The target is a bacterial EVE domain-containing protein.

Target sequence: MVSEGDLVLVYYQDQPAVYARIEYIDPDIKKDWYQVTLQLLTIPSQTVTWILRASYIDGAPFTMGGKAMHLEEVKRITRQEKNKEEKPSKKTQGHGGKVIPFKKN

Starting minibinder sequence: SEELAERLARLFVRLYKPVIDRVFREFGDRLSEKKRKEILERLVERMYNEDDDDEALPAEEQREVVRRVLIEVVEEVLQ

The two are predicted to dock like this:
């Protein structure tokens, strides 16, 4: 679920267009709609506020000005998710890329 | 509930106060305090239950929608 402080990638007409940070999500008067303040990470950056349904904030497609759009969350990588598979190429290391674990329980 | 309705009215006034104040000033003394309260109640109900458009808007366009609906309600109350 996307929340304040999260990064999203804004898609415009099915093309990735700009990264943005969600600064504020405040209720609008329309039921199930929110005033979403985004900092678009252009150069220089721009601040906009869009009126979006809760589902659009979480990535459901919508239109604005008749143009198809959606948001895609940029997930954080935590230190606990540092489990990247590092597979040294055995073909390029002729001295044998043996990996000896440092510690075992 | 009445508590929910009061919270919605408070939110609405906070979000759109510049728009509301400007329209009420344009109509001036034609709007008694009683009429102003009635107008705001109708506006909140109409906006809260609006379900005829799923298109997203920039905030400035939403303010224009609120302005147009508000004027319509004022005219209804003044007829």
């Amino acid at each position: 679920m996307v929340s304040e402080g999260d990064l999203v990638l804004v898609y415009y007409q099915d093309q990735p267009a700009v990264y943005a940070r969600i600064e504020y999500i405040d209720p609008d008067i329309k039921k199930d709609w929110y005033q979403v303040t985004l900092q678009l990470l252009t150069i220089p950056s721009q601040t906009v506020t869009w009126i979006l349904r809760a589902s659009y904030i979480d990535g459901a497609p919508f239109t604005m000005g008749g143009k198809a759009m959606h948001l895609e969350e940029v997930k954080r990588i935590t230190r606990q998710e540092k489990n990247k598979e590092e597979k040294p190429s055995k073909k390029t290391q002729g001295h044998g890329g043996k990996v000896i674990p440092f510690k075992k329980n | 509930s009445e508590e929910l309705a009061e919270r919605l009215a408070r939110l609405f006034v906070r979000l759109y106060k510049p728009v509301i104040d400007r329209v009420f000033r344009e109509f001036g003394d034609r709007l008694s305090e009683k009429k102003r309260k009635e107008i705001l109640e109708r506006l909140v109900e109409r906006m809260y239950n609006e379900d005829d458009d799923d298109e997203a808007l920039p905030a400035e366009e939403q303010r224009e929608v609120v302005r147009r609906v508000l004027i319509e309600v004022v005219e209804e109350v003044l007829q």

All structures and changes in binding described here are computational predictions, and none has been observed in an experiment.

Trial 1 makes L15R+A56Q in the starting design and is predicted to bind far worse. Beforehand, binder Leu15 in helix 1 rests on target Asp28, while Ala56 in the binder's loop fits against target Phe62 and Met64 and forms a backbone hydrogen bond with Thr63. The variant cannot be placed reliably, so its contacts are unknown. Glutamine may be too large for the alanine's site, but either substitution could be responsible.

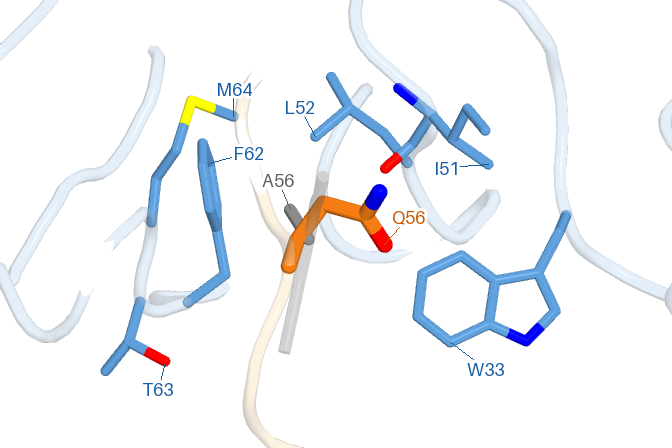
A56Q is shown with the old side chain in gray, the new one in orange, and target residues including Phe62, Thr63 and Met64 in blue. These views use one predicted model apiece and draw its polar contacts as dashes; the text counts only contacts that most of the models share.

In trial 2, D54E+A59P, the modelled interface deteriorates sharply relative to the start. Glutamate at loop position 54 keeps the salt bridge to target Arg53 and the backbone hydrogen bond to Tyr56, and even adds hydrogen bonding to Tyr56. Binder Pro59 in helix 3 still touches target Thr49 but loses the backbone hydrogen bond that alanine made to it. Proline has no amide hydrogen to donate, which makes it the likelier cause.

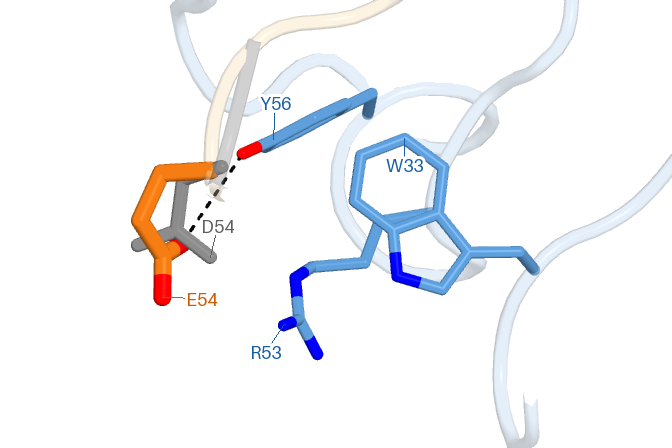
D54E is shown beside target Trp33, Arg53 and Tyr56.

Trial 3, E55I+L57Y, is far inferior to the start by the score. Binder Glu55 lies against target Thr63 and Met64 and hydrogen-bonds to Thr63 and the backbone of Gly65 and Gly66, while binder Leu57 pairs its backbone with target Ile51. No dependable binding arrangement emerges for the variant. An isoleucine side chain cannot make glutamate's hydrogen bonds, a plausible cost, though the tyrosine may also contribute.

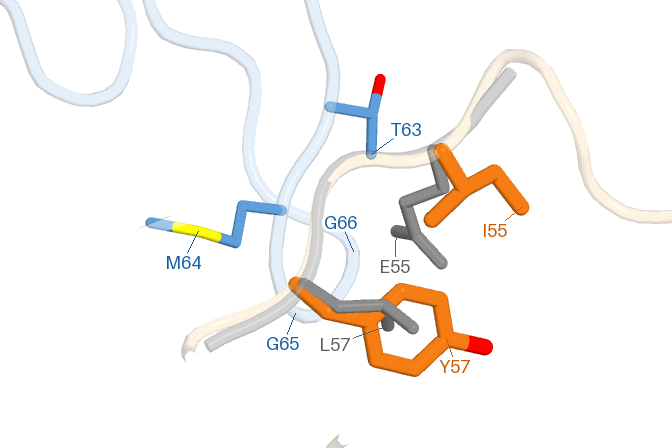
E55I and L57Y appear with target Thr63, Met64, Gly65 and Gly66.

Trial 4 introduces D51W+D53W+D54F, and predicted affinity is much lower than for the start. Binder Asp51 only grazes target Arg53, and binder Asp53 only grazes target Lys30 and Trp33, but binder Asp54 makes the salt bridge to Arg53. The variant's position on the target is uncertain. Exchanging these loop acids for large aromatics probably sacrifices charge complementarity with a basic patch.

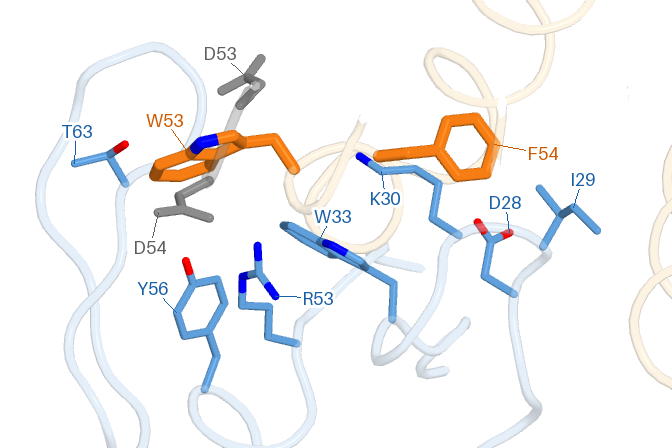
D53W and D54F are laid onto the earlier design's pose near target Lys30, Trp33, Arg53 and Tyr56.

With K37R+P58L+Q62M in trial 5, predicted affinity is essentially unchanged, and the starting design remains the current lead. Binder position 37 in helix 2 has no lasting target contact with either side chain. Binder Pro58 sits against target Met64, whereas Leu58 only brushes that area. In helix 3, Met62 gives up glutamine's hydrogen bond to target Asp28, keeps contact with Ile51 and reaches Lys30. Binder Leu57 also gains packing against Ile51, so gains and losses may cancel.

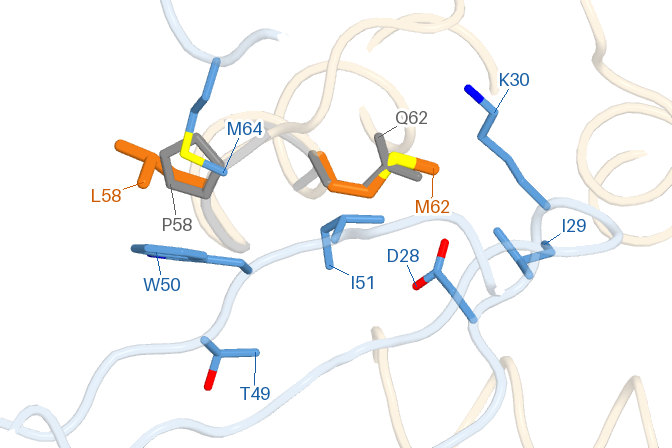
Q62M and P58L are drawn with target residues including Asp28, Lys30, Ile51 and Met64.

Trial 6, L15F+M47L, is predicted to bind better and becomes the current lead. Binder Phe15 lies against target Gln35 and Thr49, where leucine had touched Asp28. In helix 2, Leu47 retains methionine's contact with target Ile29 but not with Lys30, and binder Tyr16 loses its hydrogen bond to target Gln35. The ring's packing on the target's strands may outweigh these losses, although neither substitution is tested alone.

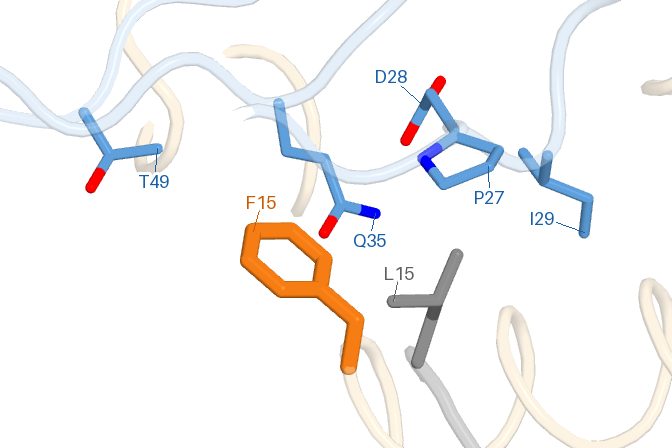
L15F is shown among target Pro27, Asp28, Ile29, Gln35 and Thr49.

Trial 7 applies F15Q+L47M+A59I to that design, and the modelled interface improves, so all three are carried forward. Binder Gln15 stays against target Gln35 and hydrogen-bonds to the backbone of Pro27, which a phenylalanine side chain cannot do. The restored Met47 regains target Lys30, and binder Ile59 keeps both the backbone bond and the packing with target Thr49. Binder Tyr16 recovers its bond to Gln35, and binder Gln62 now touches Lys30. The added polar contacts offer one explanation, but the credit belongs to the set.

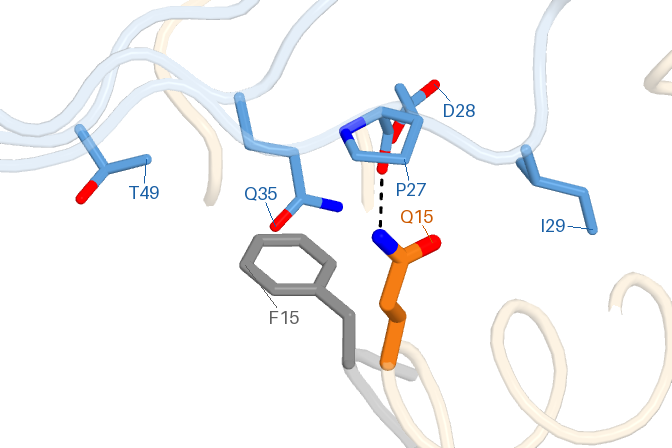
F15Q appears with target residues including Pro27, Asp28 and Gln35.

Trial 8, L11A+Q15L, is predicted to bind far worse than the current lead. Shortening Leu11 in helix 1 removes its contact with target Pro27. Binder Leu15 still touches target Gln35 but cannot hydrogen-bond to the Pro27 backbone, and binder Gln62 slips away from target Lys30. Both substitutions loosen the hold on the same proline, which may explain the size of the drop.

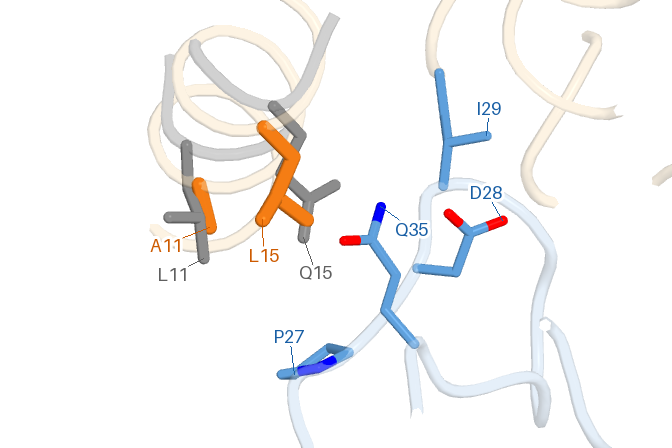
Q15L and L11A are shown with target Pro27, Asp28, Ile29 and Gln35.

For trial 9, F12Y+Q15Y+D54L, predicted affinity is much lower. In the current lead, binder Phe12 covers target Pro27, Asp28 and Ile29, binder Gln15 bonds to the Pro27 backbone, and binder Asp54 pairs with target Arg53. The variant has no trustworthy placement. Crowding at helix 1 and removal of the salt bridge are both reasonable suspects.

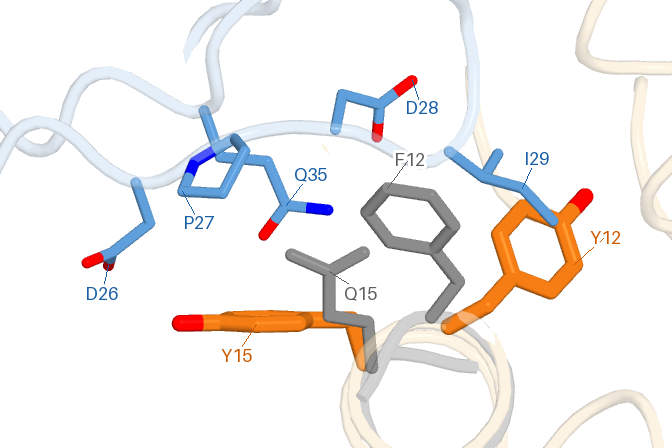
Q15Y and F12Y are superimposed on the earlier design's pose beside target Asp26 through Ile29 and Gln35.

Trial 10 combines D54E+L57P+I59T and is far inferior by the score. Binder Leu57 and Ile59 normally pair their backbones with Ile51 and Thr49 in a target strand, but the new complex is too uncertain to show what survives. Proline at 57 could disrupt this pairing, as proline at 59 appears to in trial 2. Both trials also contain D54E, however, so its part cannot be excluded.

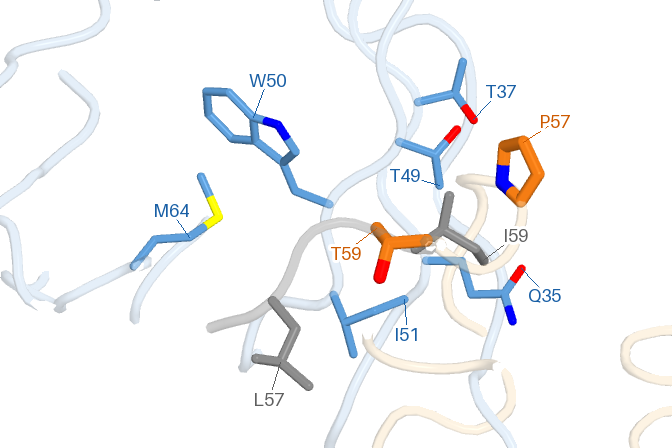
I59T and L57P are laid onto the earlier design's pose alongside target Thr49, Trp50 and Ile51.

In trial 11, L11M+E55R+V66R, the modelled interface deteriorates greatly. Binder Met11 preserves contact with target Pro27, but Arg55 merely skims target Trp33 and Thr63, abandoning glutamate's hydrogen bonds. Binder Arg66 in helix 3 forms a salt bridge to target Asp28 and lies against Ile29, which valine hardly reached. Meanwhile binder Phe12 loses its packing on Asp28, Gln62 its hydrogen bond to Asp28, and Tyr16 its packing on Ile29. The new salt bridge evidently does not make up for the established contacts that disappear.

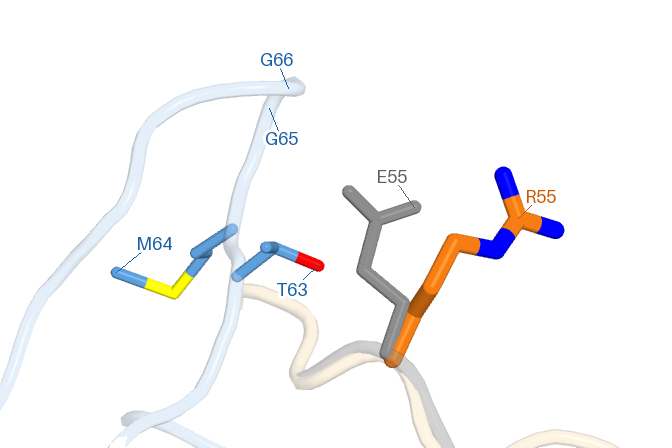
E55R is drawn next to target Thr63, Met64, Gly65 and Gly66.

Trial 12, Q15K+Y16Q+L57K, is predicted to bind worse. Binder Lys15 trades the bond to target Pro27 for a salt bridge with Asp26 and a hydrogen bond to Gln35. Binder Gln16 makes no persistent contact, whereas tyrosine bonded to target Asp28 and Gln35 and leaned on Ile29. Binder Lys57 keeps the backbone pairing with target Ile51 but brings a positive charge close to target Lys30. Binder Tyr48 also loses its backbone bond to target Lys31. The missing tyrosine at 16 and the repulsion may together outweigh the gains.

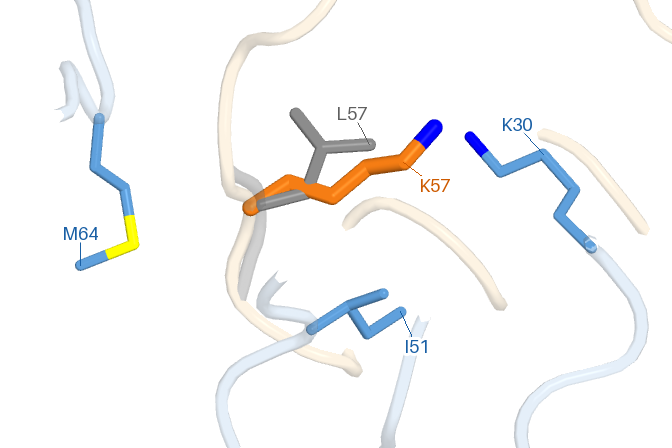
L57K is shown with target Lys30, Ile51 and Met64.

Trial 13 makes E2R+L43A+P58W, is superior by the score, and becomes the current lead. Binder position 2 has no steady target contact before or after, and position 43 loses only a glancing touch with target Ile29. Where proline reached just target Met64, binder Trp58 spreads across Val48, Trp50 and Met64. Covering this hydrophobic patch with a broad ring is the likeliest benefit, though it is not isolated. Contacts also shift elsewhere: binder Leu8 and Leu11 now meet Ile29, and Gln15 replaces Phe12 against target Asp28.

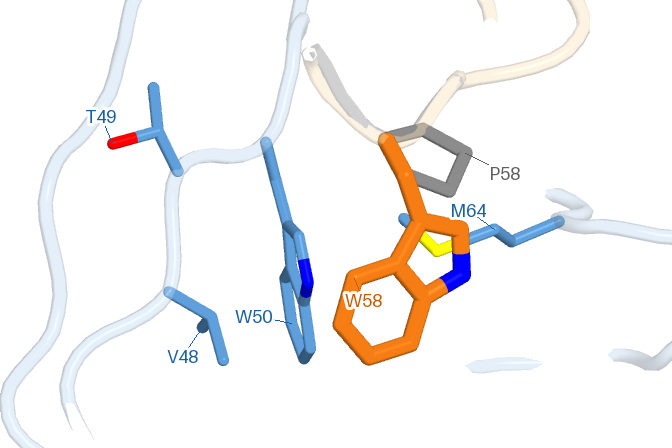
P58W appears with target Val48, Thr49, Trp50 and Met64.

With Q15L+L57M in trial 14, predicted affinity is lower. In the current lead, binder Gln15 hydrogen-bonds to the backbone of target Pro27 and Ile29, and leucine retains only the packing against Asp28. Binder Met57 reproduces leucine's contacts with target Ile51. This points toward position 15, in agreement with trial 8, although other contacts change too, including loss of the backbone bond between binder Tyr48 and target Lys31.

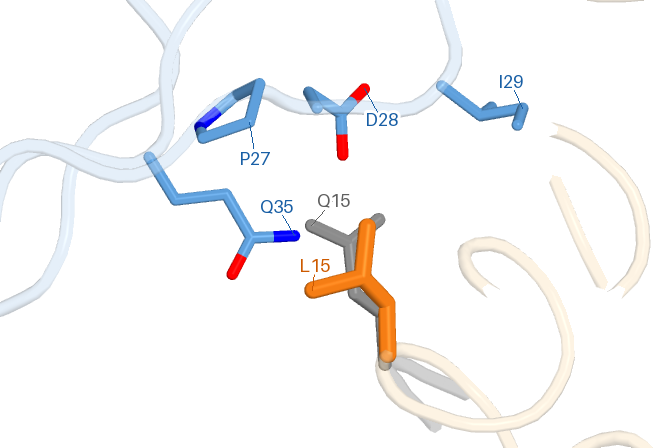
Q15L is drawn among target Pro27, Asp28, Ile29 and Gln35.

Trial 15, Q15A+Y16D+L57M, is predicted to bind far worse. Binder Ala15 scarcely reaches target Pro27 and Gln35, and Asp16 puts a negative charge near target Asp28, where tyrosine had offered a hydrogen bond. Binder Met57 again keeps its contacts with target Ile51. The damage therefore probably comes from helix 1, where hydrogen bonds and packing give way to repulsion.

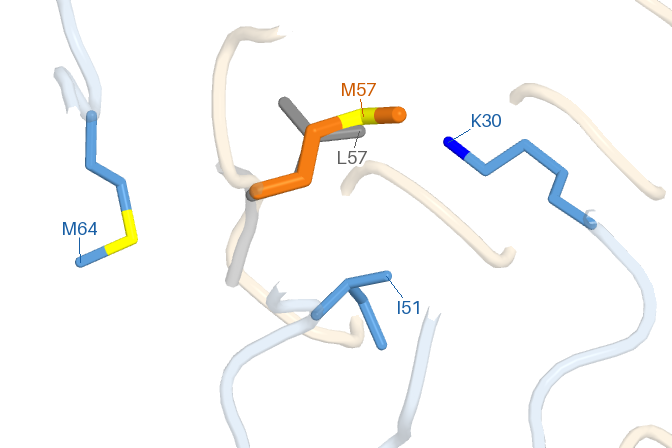
L57M is shown beside target Lys30, Ile51 and Met64.

Trial 16 introduces D54E+W58D+Q62R and is inferior by the score. Binder Glu54 maintains the links to target Arg53 and Tyr56, and binder Arg62 turns the hydrogen bond with target Asp28 into a salt bridge while staying against Ile51. Binder Asp58, however, makes only marginal contact with the patch that tryptophan covered. A small charged side chain is a poor match for that nonpolar surface and is the most likely cause.

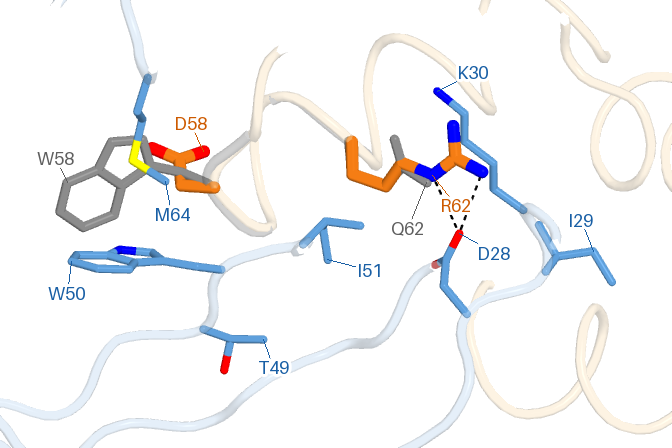
W58D and Q62R appear with target residues including Asp28, Trp50, Ile51 and Met64.

In trial 17, M47E+E55D+Q62F, the modelled interface deteriorates severely. Binder Glu47 touches target Ile29 but no longer Lys30. Binder Asp55 still bonds to target Thr63 but loses the backbone of Gly65 and Gly66, suggesting that the same charge on a shorter side chain is insufficient. Binder Phe62 rests on target Lys30 and Ile51 without the hydrogen bond to Asp28. Each substitution gives something up, so their effects cannot be separated.

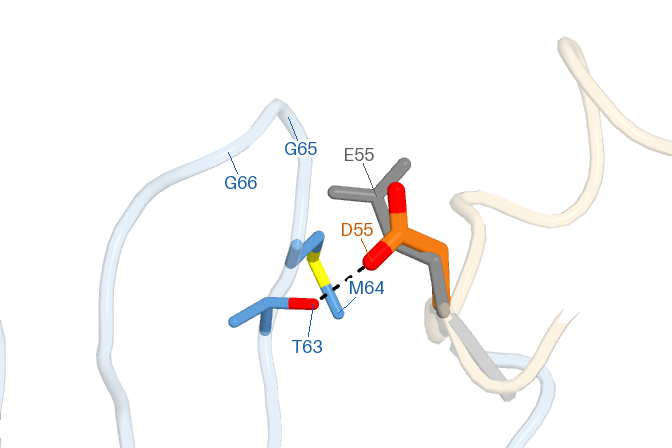
E55D is shown with target Thr63, Met64, Gly65 and Gly66.

Trial 18, Y16Q+M47I, has lower predicted affinity than the current lead. Binder Ile47 keeps methionine's contacts with target Ile29 and Lys30, while binder Gln16 loses tyrosine's interactions and only brushes target Gln35. Binder Gln15 and Gln62 pick up hydrogen bonds to Gln35, but Gln15 releases the backbone of Ile29, and binder Tyr48 that of target Lys31. As in trials 12 and 15, removing Tyr16 appears costly.

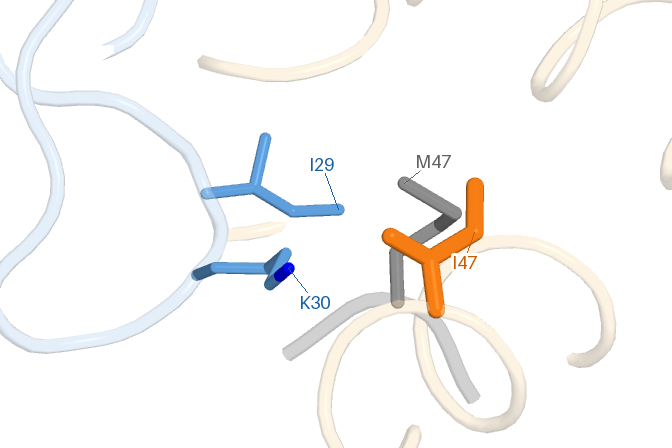
M47I is drawn next to target Ile29 and Lys30.

Trial 19 makes Q15V+E55Q and is predicted to bind worse. Binder Val15 loses the hydrogen bonds to target Pro27 and Ile29 and hardly meets Gln35. Binder Gln55 still reaches the backbone of target Gly65 and Gly66, but it no longer hydrogen-bonds to Thr63 or packs against Met64 and Gly65. Glutamine thus seems to reproduce only part of glutamate's role, though the valine could also account for the decline.

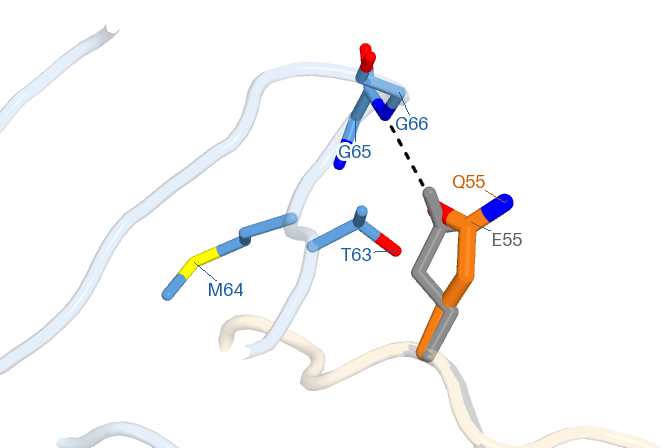
E55Q appears beside target Thr63, Met64, Gly65 and Gly66.

The best design overall comes from trial 13 and differs from the start by E2R+L15Q+L43A+P58W+A59I. It is predicted to bind far better than the starting design, and its interface is modelled with confidence.

Final sequence: SRELAERLARLFVRQYKPVIDRVFREFGDRLSEKKRKEILERAVERMYNEDDDDEALWIEEQREVVRRVLIEVVEEVLQ

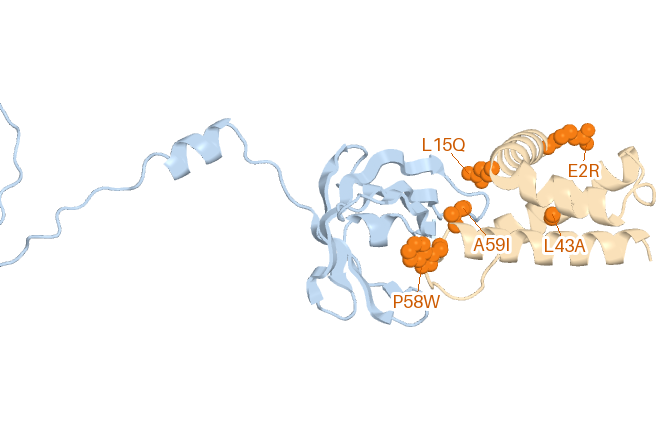
The whole final complex is shown with the target in pale blue, the binder in pale orange, and side chains that differ from the start as orange spheres.

Along target Pro27 to Lys31, the predictions favor hydrophobic packing combined with well-placed hydrogen bonds. Binder Leu8, Leu11, Phe12, Tyr16 and Met47 gather around target Ile29, and binder Tyr48 holds target Lys31. Glutamine is favored at binder position 15 to reach the target backbone, tyrosine at 16 to bond with target Asp28 and Gln35, and glutamine at 62 serves Asp28 as well, though methionine is tolerated there in one combination.

In the binder's loop and the start of helix 3, the predictions favor aspartate at 54 for target Arg53, glutamate at 55 for target Thr63 to Gly66, a small alanine at 56, and tryptophan at 58 over target Val48, Trp50 and Met64. Binder Leu57 and Ile59 supply the backbone pairing with target Ile51 and Thr49. Since every trial combines substitutions, these preferences are inferences. With that caution, the predictions argue against proline at 57 or 59, like charges beside target Asp28 or Lys30, and replacements that give up the hydrogen bonds of binder Gln15, Tyr16 or Glu55.